# Antibody mutations against the His-Xaa-Ser system protein HxsD

Target, the His-Xaa-Ser system protein HxsD: MDTDFEITLQYKGTELLLQAHYVSTGYSYKINVEINGRIISFEPDEERNFRALLNEEDLAARDSIDKKLVEAIALQLVELFR

Starting design, an antibody Fv with heavy chain (H:) and light chain (L:), each numbered sequentially: VH: QVQLVQSGAEVKKPGSSVKVSCKASGGTISKFQISWVRQAPGQGLEWMGWIIPIYDRTNYAQKFQGRVIITADESSNTAYMELNSLKSEDTAVYYCAKAPFDLGPPDDYDDDDDEDIWGQGTMVTVSS VL: DIVLTQTPLSLPVSLGDQASISCRSSQSHQPVRFLNNYHWYLQKPGQSPKLLIYKVSNRASGVPDRFSGSGSGTDFTLKISRVEAEDLGVYFCSQPLFFYIGTFGAGTKLELK

Predicted complex (target, then binder):
Amino acid sequence: MDTDFEITLQYKGTELLLQAHYVSTGYSYKINVEINGRIISFEPDEERNFRALLNEEDLAARDSIDKKLVEAIALQLVELFR
Amino acid sequence: QVQLVQSGAEVKKPGSSVKVSCKASGGTISKFQISWVRQAPGQGLEWMGWIIPIYDRTNYAQKFQGRVIITADESSNTAYMELNSLKSEDTAVYYCAKAPFDLGPPDDYDDDDDEDIWGQGTMVTVSS
Amino acid sequence: DIVLTQTPLSLPVSLGDQASISCRSSQSHQPVRFLNNYHWYLQKPGQSPKLLIYKVSNRASGVPDRFSGSGSGTDFTLKISRVEAEDLGVYFCSQPLFFYIGTFGAGTKLELK
């Protein structure tokens, strides 16, 4: 089951509006969040926290994804999907 | 095609409990997000809670937290709602439903996302 | 903690009239906004609610084209172009909320004058 929604997040004094997409993967699900034109997937773990699925390209690029933003999104997802 | 069939009407005394069943056919209940919704006589619809068995997830409306237990039994393809410490205000028709665009994984049907399936309702009357 | 406010709560009509029912969501200040996840249900006496319109404007299977839905943001409307006797009953707007508890509006009773 796929559903689109919008996450609002206060980050470094700015309100961000992030497009998000829920994807059921059978025995689990993930949340795909668009960040600066890229899609970052977040999966729940056994303790119902979220981890980002960052590939090597995401981590190594000069304009790599802001890791603190990814962490803030994961924490917001924990609260929203509690 | 999916159907939800509920257990029959019950008359209960205050302080007792009721457990309503909701049996699915034409689908696998462990993959559904099954919601429980009640309607007191002459009143509107009130969401009580839901279960997605395959994700081991339940959630309860604040009003019912601590009094409602929603479960599912995969072997009988049946969901249950138990409401404890009944009061006269709990007199209502109780529905189970699979709402459109539920959060469970897709089953084998192409257009299940836009399908709305409600049980027939179970009248629970609480009187002294 | 989202509230759906329906107006009017009672809508007396004559057969053949156009009817319009409004639903307003308190969602505008929530940390998550569920775009287009608003539905309309009709409940006739003695029956379970039945889906009429899903995701704002899509008619459910078997729903006549005299029913239409519209809206955006927090304001949503159901219209019936020409009311027929089979359309009488109570209309509810609904917003399911993912892993939260969804909500229903209080209902609008469509009834003959």

The structures and every shift in binding described here are computed predictions, not laboratory measurements.

## Round 1: H:Ile54Tyr and L:Pro31Thr

The starting design is the current lead. Its H:Ile54, in CDR-H2, rests against the target's Tyr27. L:Pro31, in CDR-L1, hydrogen-bonds through its backbone to the target's Thr8. The mutations put Tyr at H:54 and Thr at L:31.

For this pair, the predicted outcome is a loss of affinity, so the lead stays as it is. The model gives no reliable placement for either new residue. Tyr is much bulkier than Ile and may crowd the spot beside Tyr27, though the two mutations are not separated.

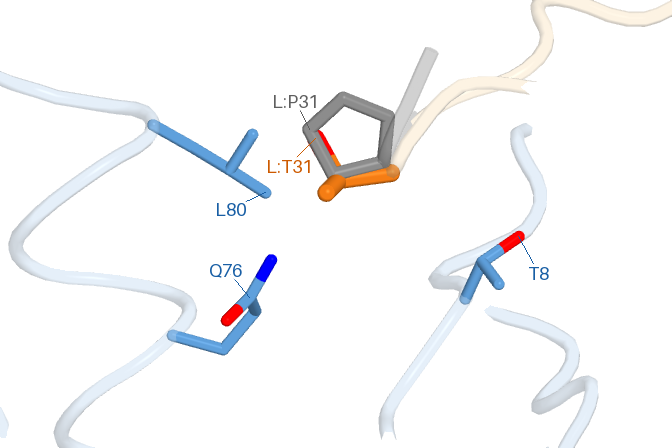
L:Pro31Thr near the target's Thr8, Gln76 and Leu80, with the old side chain in gray, the new one in orange and the target's residues in blue. These views use one predicted model apiece and draw its polar contacts as dashes; only those that persist from model to model count as bonds in the text.

## Round 2: H:Tyr55Met and L:Phe98Val

H:Tyr55, also in CDR-H2, hydrogen-bonds to the target's Ser24 and to the backbone of its Ser28, and its ring lies against Tyr27, Ser28 and Tyr29. L:Phe98, in CDR-L3, sits against the target's Thr3. Met replaces the first and Val the second.

It is a pair whose predicted consequence is that binding worsens, and neither mutation is kept. The new contacts cannot be read with confidence. One likely factor is that Met has no hydroxyl to replace Tyr's hydrogen bonds.

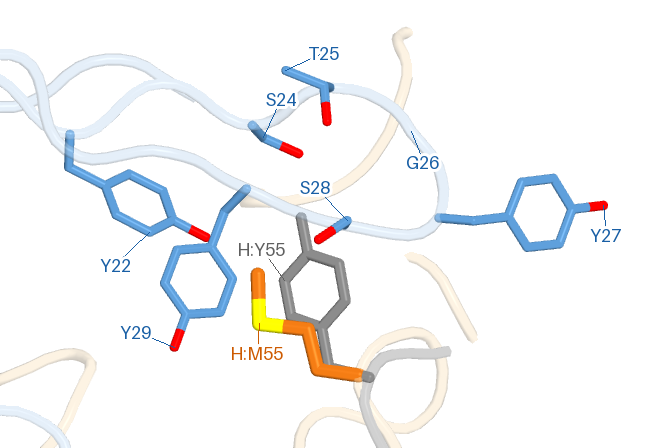
H:Tyr55Met, laid onto the earlier design's pose, beside the target's Tyr22, Ser24, Tyr27, Ser28 and Tyr29.

## Round 3: H:Tyr55Val and L:Leu35Tyr

H:Tyr55 is mutated again, this time to Val, with the same hydrogen bonds and ring contacts at stake. Its partner changes L:Leu35, in CDR-L1, which only grazes the target's Asp4 and Gln19, to Tyr.

Placed in the current lead, the pair is predicted to shift binding unfavorably, and the lead is retained. Neither new side chain is placed dependably. Val is small and nonpolar, so it probably cannot supply Tyr's polar contacts or its broad ring.

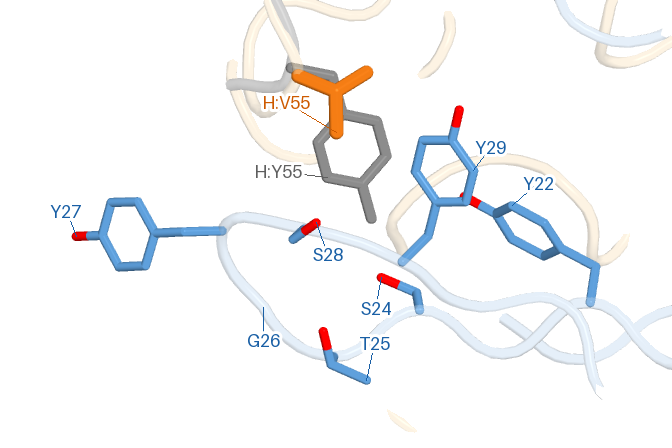
H:Tyr55Val, laid onto the earlier design's pose, beside the target's Tyr22, Ser24, Tyr27, Ser28 and Tyr29.

## Round 4: H:Ile54Gly and L:Phe99His

H:Ile54 still touches the target's Tyr27. L:Phe99, in CDR-L3, nestles among the target's Tyr22, Tyr29 and Phe81. The mutations are Gly at H:54 and His at L:99.

The predicted effect of the pair on binding is negative, and both are dropped. The modelled pose is too uncertain to show what the new residues touch. Gly has no side chain to cover Tyr27, and His is more polar than Phe; either could contribute to the loss.

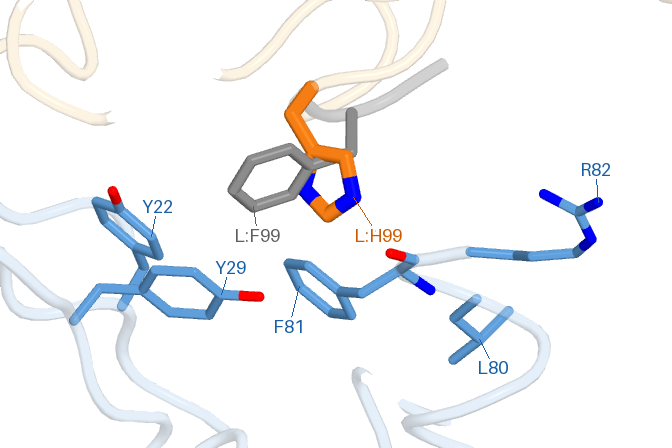
L:Phe99His, laid onto the earlier design's pose, beside the target's Tyr22, Tyr29, Leu80 and Phe81.

## Round 5: L:Val32Ile and L:Tyr100Arg

L:Val32, in CDR-L1, sits on the target's Phe5 and Leu80. L:Tyr100, in CDR-L3, also lies against Leu80. Ile replaces Val, and Arg replaces Tyr.

Predicted change in binding for the pair: increase. Both mutations are carried forward in a new current lead. L:Ile32 keeps the contacts with Phe5 and Leu80, while L:Arg100 makes only light contact with Leu80. These contacts do not clearly explain the gain, and the pair does not show which mutation matters.

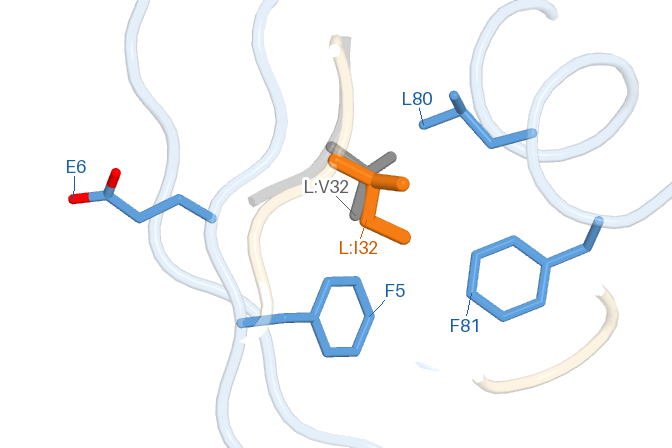
L:Val32Ile beside the target's Phe5, Glu6, Leu80 and Phe81.

## Round 6: H:Tyr55Asp and H:Phe101Arg

H:Tyr55 still holds its hydrogen bonds to Ser24 and Ser28 and its ring contacts with the target. H:Phe101, in CDR-H3, brushes the target's Met1 and Asp2. Asp and Arg take their places.

For these two mutations, the predicted outcome is a loss of affinity, and the current lead stands. H:Asp55 keeps only a contact with Tyr29, and H:Arg101 has no lasting one. The pose also shifts: L:Leu35 gains contacts with Thr3 and Asp4, but H:Arg57, H:Leu103 and H:Pro105 lose theirs with Arg48, Tyr22 and Gly26. Asp is probably too small to span what Tyr covers.

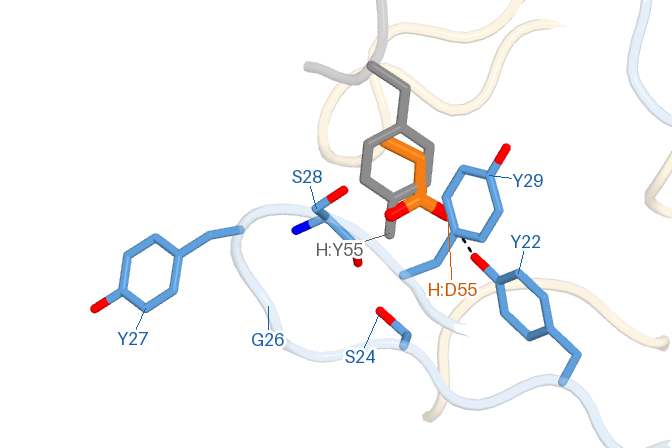
H:Tyr55Asp beside the target's Tyr22, Ser24, Tyr27, Ser28 and Tyr29.

## Round 7: L:Ile32Val and L:Arg33Lys

L:Ile32 covers the target's Phe5 and Leu80. Next to it, L:Arg33 pairs with the target's Glu6 twice, backbone to backbone and through a salt bridge. The mutations return Val to L:32 and put Lys at L:33.

It is a pair for which binding is predicted to hold about level, so the lead keeps Ile and Arg. L:Val32 touches the same two residues. L:Lys33 retains the backbone pairing, but the salt bridge is no longer modelled. Lys is still positively charged, which may help it remain tolerable opposite Glu6.

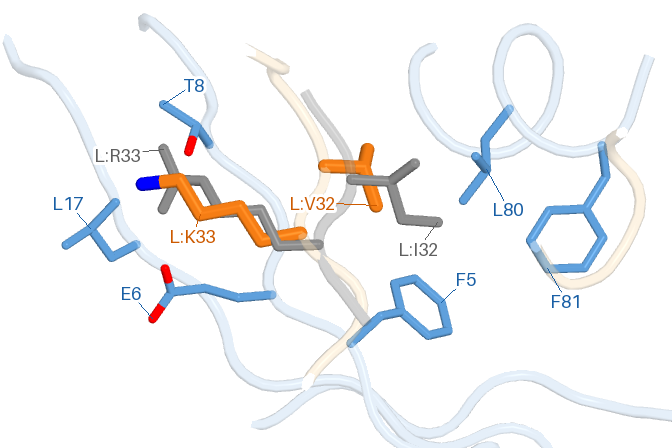
L:Ile32Val and L:Arg33Lys beside the target's Phe5, Glu6, Thr8, Leu80 and Phe81.

## Round 8: H:Tyr55Phe and L:Arg33Pro

Phe at H:55 retains an aromatic ring but drops the hydroxyl of Tyr, which hydrogen-bonds to the target. Pro at L:33 replaces the Arg that forms the backbone pairing and salt bridge with Glu6.

Placed in the current lead, the pair is predicted to shift binding strongly against the design, and it is rejected. No dependable contacts emerge for either residue. Pro carries no charge to answer Glu6, a likely part of the large loss.

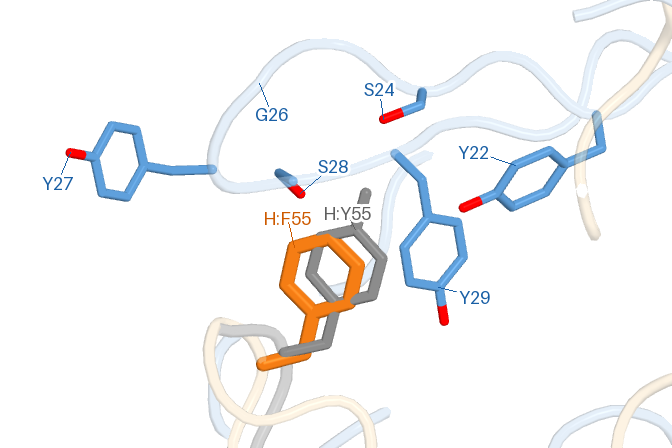
H:Tyr55Phe, laid onto the earlier design's pose, beside the target's Tyr22, Ser24, Tyr27, Ser28 and Tyr29.

## Round 9: H:Gly104Tyr and L:Ile32Lys

H:Gly104, in CDR-H3, comes only lightly near the target's Met1 and Ser24. L:Ile32 still rests on Phe5 and Leu80. Tyr goes in at H:104 and Lys at L:32.

The predicted effect on binding is strongly negative, and the lead does not change. The placement of both new residues is unreliable. Lys brings a positive charge to a spot lined by hydrophobic Phe5 and Leu80, which probably suits it poorly.

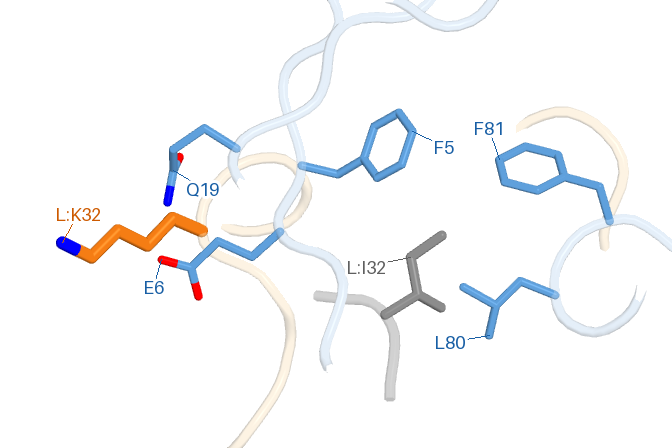
L:Ile32Lys, laid onto the earlier design's pose, beside the target's Phe5, Glu6, Gln19, Leu80 and Phe81.

## Round 10: H:Tyr55Ala and H:Asn59Val

H:Tyr55, with its hydrogen bonds and ring contacts, is cut back to Ala. H:Asn59, further along the heavy chain in CDR-H2, has a faint contact with the target's Arg82 and becomes Val.

Predicted change in binding for the pair: decrease. Neither mutation enters the lead. The model does not settle on contacts for them. Ala is too small to reach as Tyr does and has no polar group in its side chain, which may account for some of the loss.

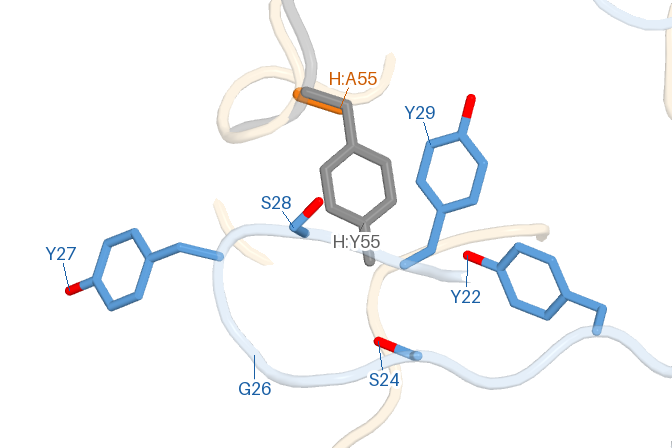
H:Tyr55Ala, laid onto the earlier design's pose, beside the target's Tyr22, Ser24, Tyr27, Ser28 and Tyr29.

## Round 11: H:Asp102Leu and L:Arg33Asn

H:Asp102, in CDR-H3, skims the target's Met1. L:Arg33 holds Glu6 through its backbone and its charge. Leu replaces Asp, and Asn replaces Arg.

For this pair, the predicted outcome is a large loss of affinity, and the current lead remains. The new residues cannot be positioned with confidence. Asn is polar but uncharged, so it probably cannot balance Glu6 as Arg does.

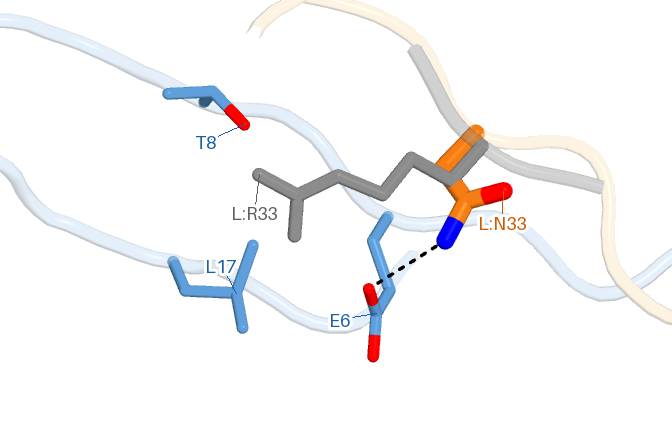
L:Arg33Asn beside the target's Glu6, Thr8 and Leu17.

## Round 12: H:Leu103Phe and L:Phe98Leu

H:Leu103, in CDR-H3, sits on the target's Tyr22 and hydrogen-bonds to it through its backbone. In the current lead, L:Phe98 touches Thr3, Phe5, Tyr22 and Phe81. The mutations put Phe at H:103 and Leu at L:98.

It is a pair whose predicted consequence is that binding improves, and both mutations join the lead. H:Phe103 keeps the backbone bond and reaches Met1 and Thr3 as well as Tyr22. L:Leu98 holds all of Phe98's contacts, and L:Leu35 now pairs with Asp4 and touches Phe5. The larger Phe probably covers more hydrophobic surface, but the two mutations are not tested apart.

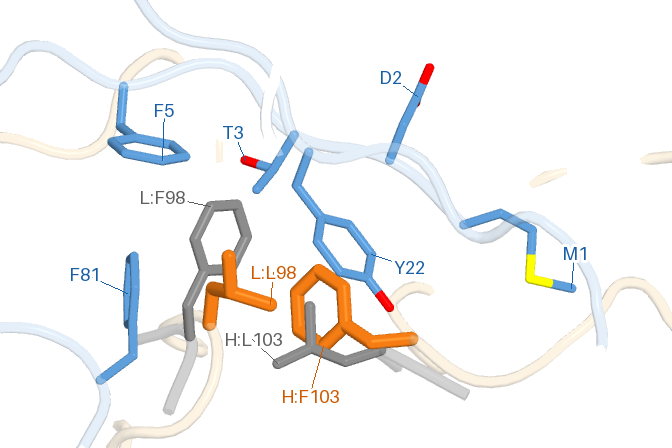
L:Phe98Leu and H:Leu103Phe beside the target's Met1, Thr3, Phe5, Tyr22 and Phe81.

## Round 13: H:Asp56Glu and H:Phe103Val

H:Asp56, in CDR-H2, hydrogen-bonds through its backbone to the target's Arg48. H:Phe103 covers Met1, Thr3 and Tyr22. Glu and Val replace them.

Placed in the current lead, the pair is predicted to shift binding unfavorably, so Asp and Phe stay. H:Glu56 hardly meets Arg48. H:Val103 keeps only a backbone hydrogen bond, now to Ser24. H:Tyr55 gains a hydrogen bond to Tyr22, while L:Leu35 loses Phe5. Val's smaller side chain likely leaves surface uncovered.

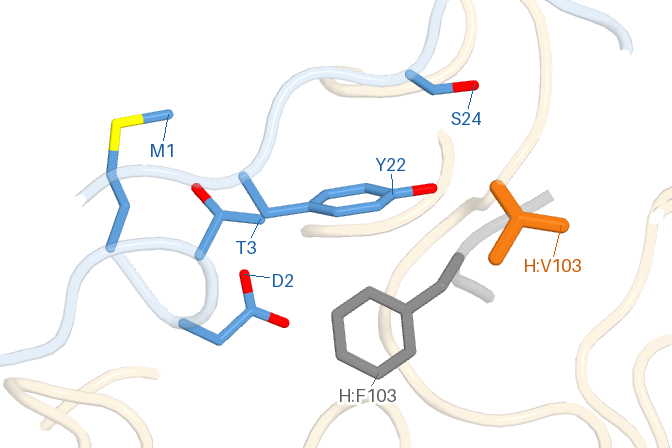
H:Phe103Val beside the target's Met1, Asp2, Thr3, Tyr22 and Ser24.

## Round 14: L:Phe34Val and L:Leu98Ile

L:Phe34, in CDR-L1, lies on the target's Phe5. L:Leu98 touches Thr3, Phe5, Tyr22 and Phe81. Val replaces Phe, and Ile replaces Leu.

The predicted effect on binding is negative, and neither mutation is adopted. L:Val34 has only faint contacts around Phe5, and L:Ile98 gives up Thr3. Elsewhere, L:Lys55 loses its salt bridge with Asp2. Val lacks the aromatic ring that Phe sets against Phe5, a plausible part of the loss.

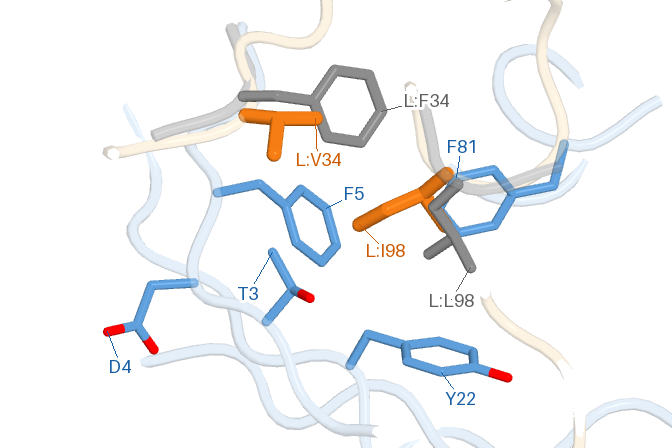
L:Leu98Ile and L:Phe34Val beside the target's Thr3, Asp4, Phe5, Tyr22 and Phe81.

## Round 15: H:Asp110Ser and L:Leu97Gln

H:Asp110, in CDR-H3, and L:Leu97, in CDR-L3, make no lasting contact with the target. They become Ser and Gln.

Predicted change in binding for the pair: increase. Both mutations are carried into the current lead. The new residues do not touch the target either. Around them, H:Tyr55 gains a hydrogen bond to Tyr22, L:Leu35 reaches Thr3 and L:Arg100 reaches Phe81, while H:Phe103 loses Thr3, L:Leu35 loses Phe5 and L:Lys55 loses its salt bridge with Asp2. These mixed changes do not explain the gain.

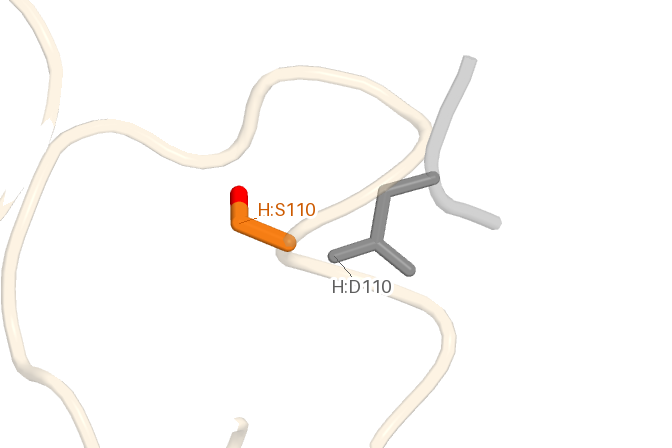
H:Asp110Ser, with the old binder laid onto the new pose and no target residue close enough to be drawn.

## Round 16: H:Tyr55Gly and H:Arg57Lys

H:Tyr55 now hydrogen-bonds to Tyr22 and Ser24 and lies against Tyr27, Ser28 and Tyr29. H:Arg57, in CDR-H2, stacks on the target's Arg48 despite their like charges, and its side chain hydrogen-bonds to the backbone of Phe81. Gly and Lys replace them.

For this pair, the predicted outcome is a loss of affinity, and Tyr and Arg are kept. H:Gly55 touches nothing steadily, H:Lys57 only skims Phe81, and L:Arg100 loses Phe81 too. Gly has no side chain with which to make Tyr's contacts, probably one cause.

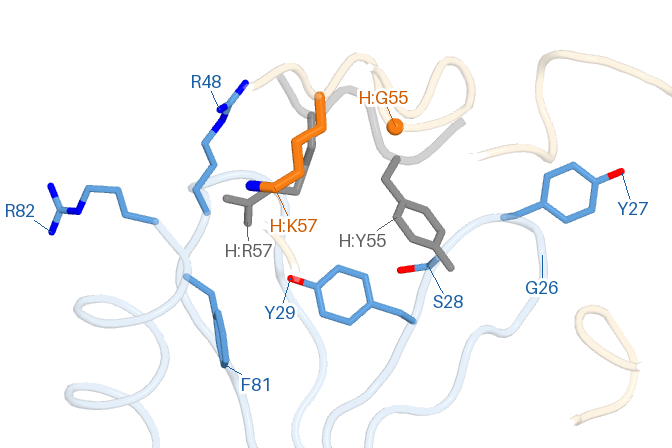
H:Tyr55Gly and H:Arg57Lys beside the target's Tyr27, Ser28, Tyr29, Arg48 and Phe81.

## Round 17: H:Pro53Leu and L:Pro96Leu

H:Pro53, in CDR-H2, and L:Pro96, in CDR-L3, have no steady contact with the target. Both become Leu.

It is a pair whose predicted consequence is that binding worsens, so both prolines remain. L:Leu96 does gain Met1, H:Phe101 gains Thr3 and Tyr22, and H:Pro105 gains Tyr27. Against that, H:Tyr55 loses its hydrogen bond to Ser24, H:Phe103 its backbone bond to Tyr22, and L:Leu35 its contact with Thr3. The contacts pull both ways and do not settle the cause.

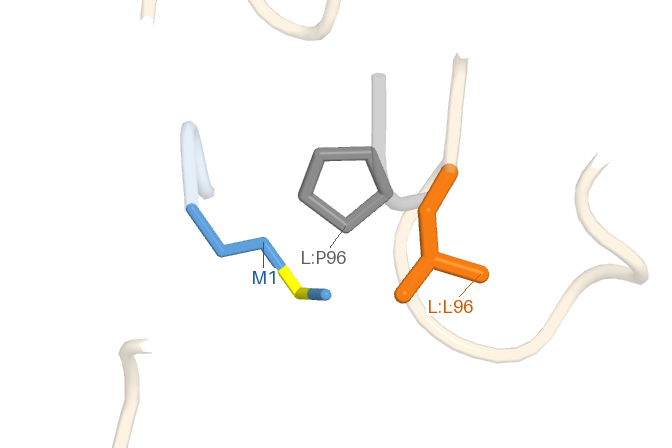
L:Pro96Leu beside the target's Met1.

## The final design

The best design is the lead from Round 15, carrying L:Val32Ile, L:Tyr100Arg, H:Leu103Phe, L:Phe98Leu, H:Asp110Ser and L:Leu97Gln. It is predicted to bind far better than the start, with moderate confidence in its modelled interface.

Final design: VH: QVQLVQSGAEVKKPGSSVKVSCKASGGTISKFQISWVRQAPGQGLEWMGWIIPIYDRTNYAQKFQGRVIITADESSNTAYMELNSLKSEDTAVYYCAKAPFDFGPPDDYSDDDDEDIWGQGTMVTVSS VL: DIVLTQTPLSLPVSLGDQASISCRSSQSHQPIRFLNNYHWYLQKPGQSPKLLIYKVSNRASGVPDRFSGSGSGTDFTLKISRVEAEDLGVYFCSQPQLFRIGTFGAGTKLELK

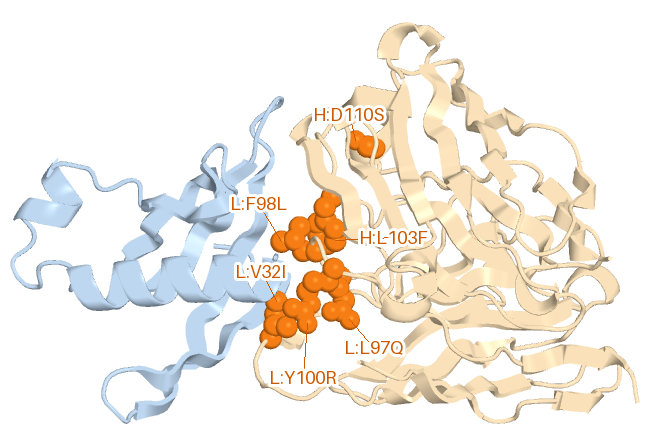
The whole final complex, with the target in pale blue, the binder in pale orange and the side chains that differ from the start as orange spheres.

## What this target wants from a binder

The predictions favor Tyr at H:55, where it meets Tyr22, Ser24, Tyr27, Ser28 and Tyr29. Met, Val, Asp, Phe, Ala and Gly all fare worse there, though always alongside a second mutation. The pattern suggests that both the ring and the hydroxyl count. Next to it, H:54 appears to want a mid-sized hydrophobic residue such as Ile, since Tyr and Gly both come with losses.

On the light chain, L:33 needs a positive charge facing Glu6. Arg is the modelled choice and Lys seems tolerable, while Pro and Asn accompany large losses. L:32 needs a hydrophobic side chain against Phe5 and Leu80: Ile and Val look nearly interchangeable, and Lys is best avoided.

Around Phe5, Tyr22 and Phe81, the predictions favor Phe at L:34, L:99 and H:103, and Leu at L:98. Smaller or more polar replacements there coincide with losses, but none was tested alone. Arg is favored at L:100, where the final model shows it bonding to the backbone of Leu80 and touching Phe81, and Arg rather than Lys at H:57, again with shared credit.

Finally, residues away from the interface can matter. H:Asp110Ser with L:Leu97Gln is predicted to help, and Leu in place of the prolines at H:53 and L:96 to hurt, without a clear explanation from contacts in either case.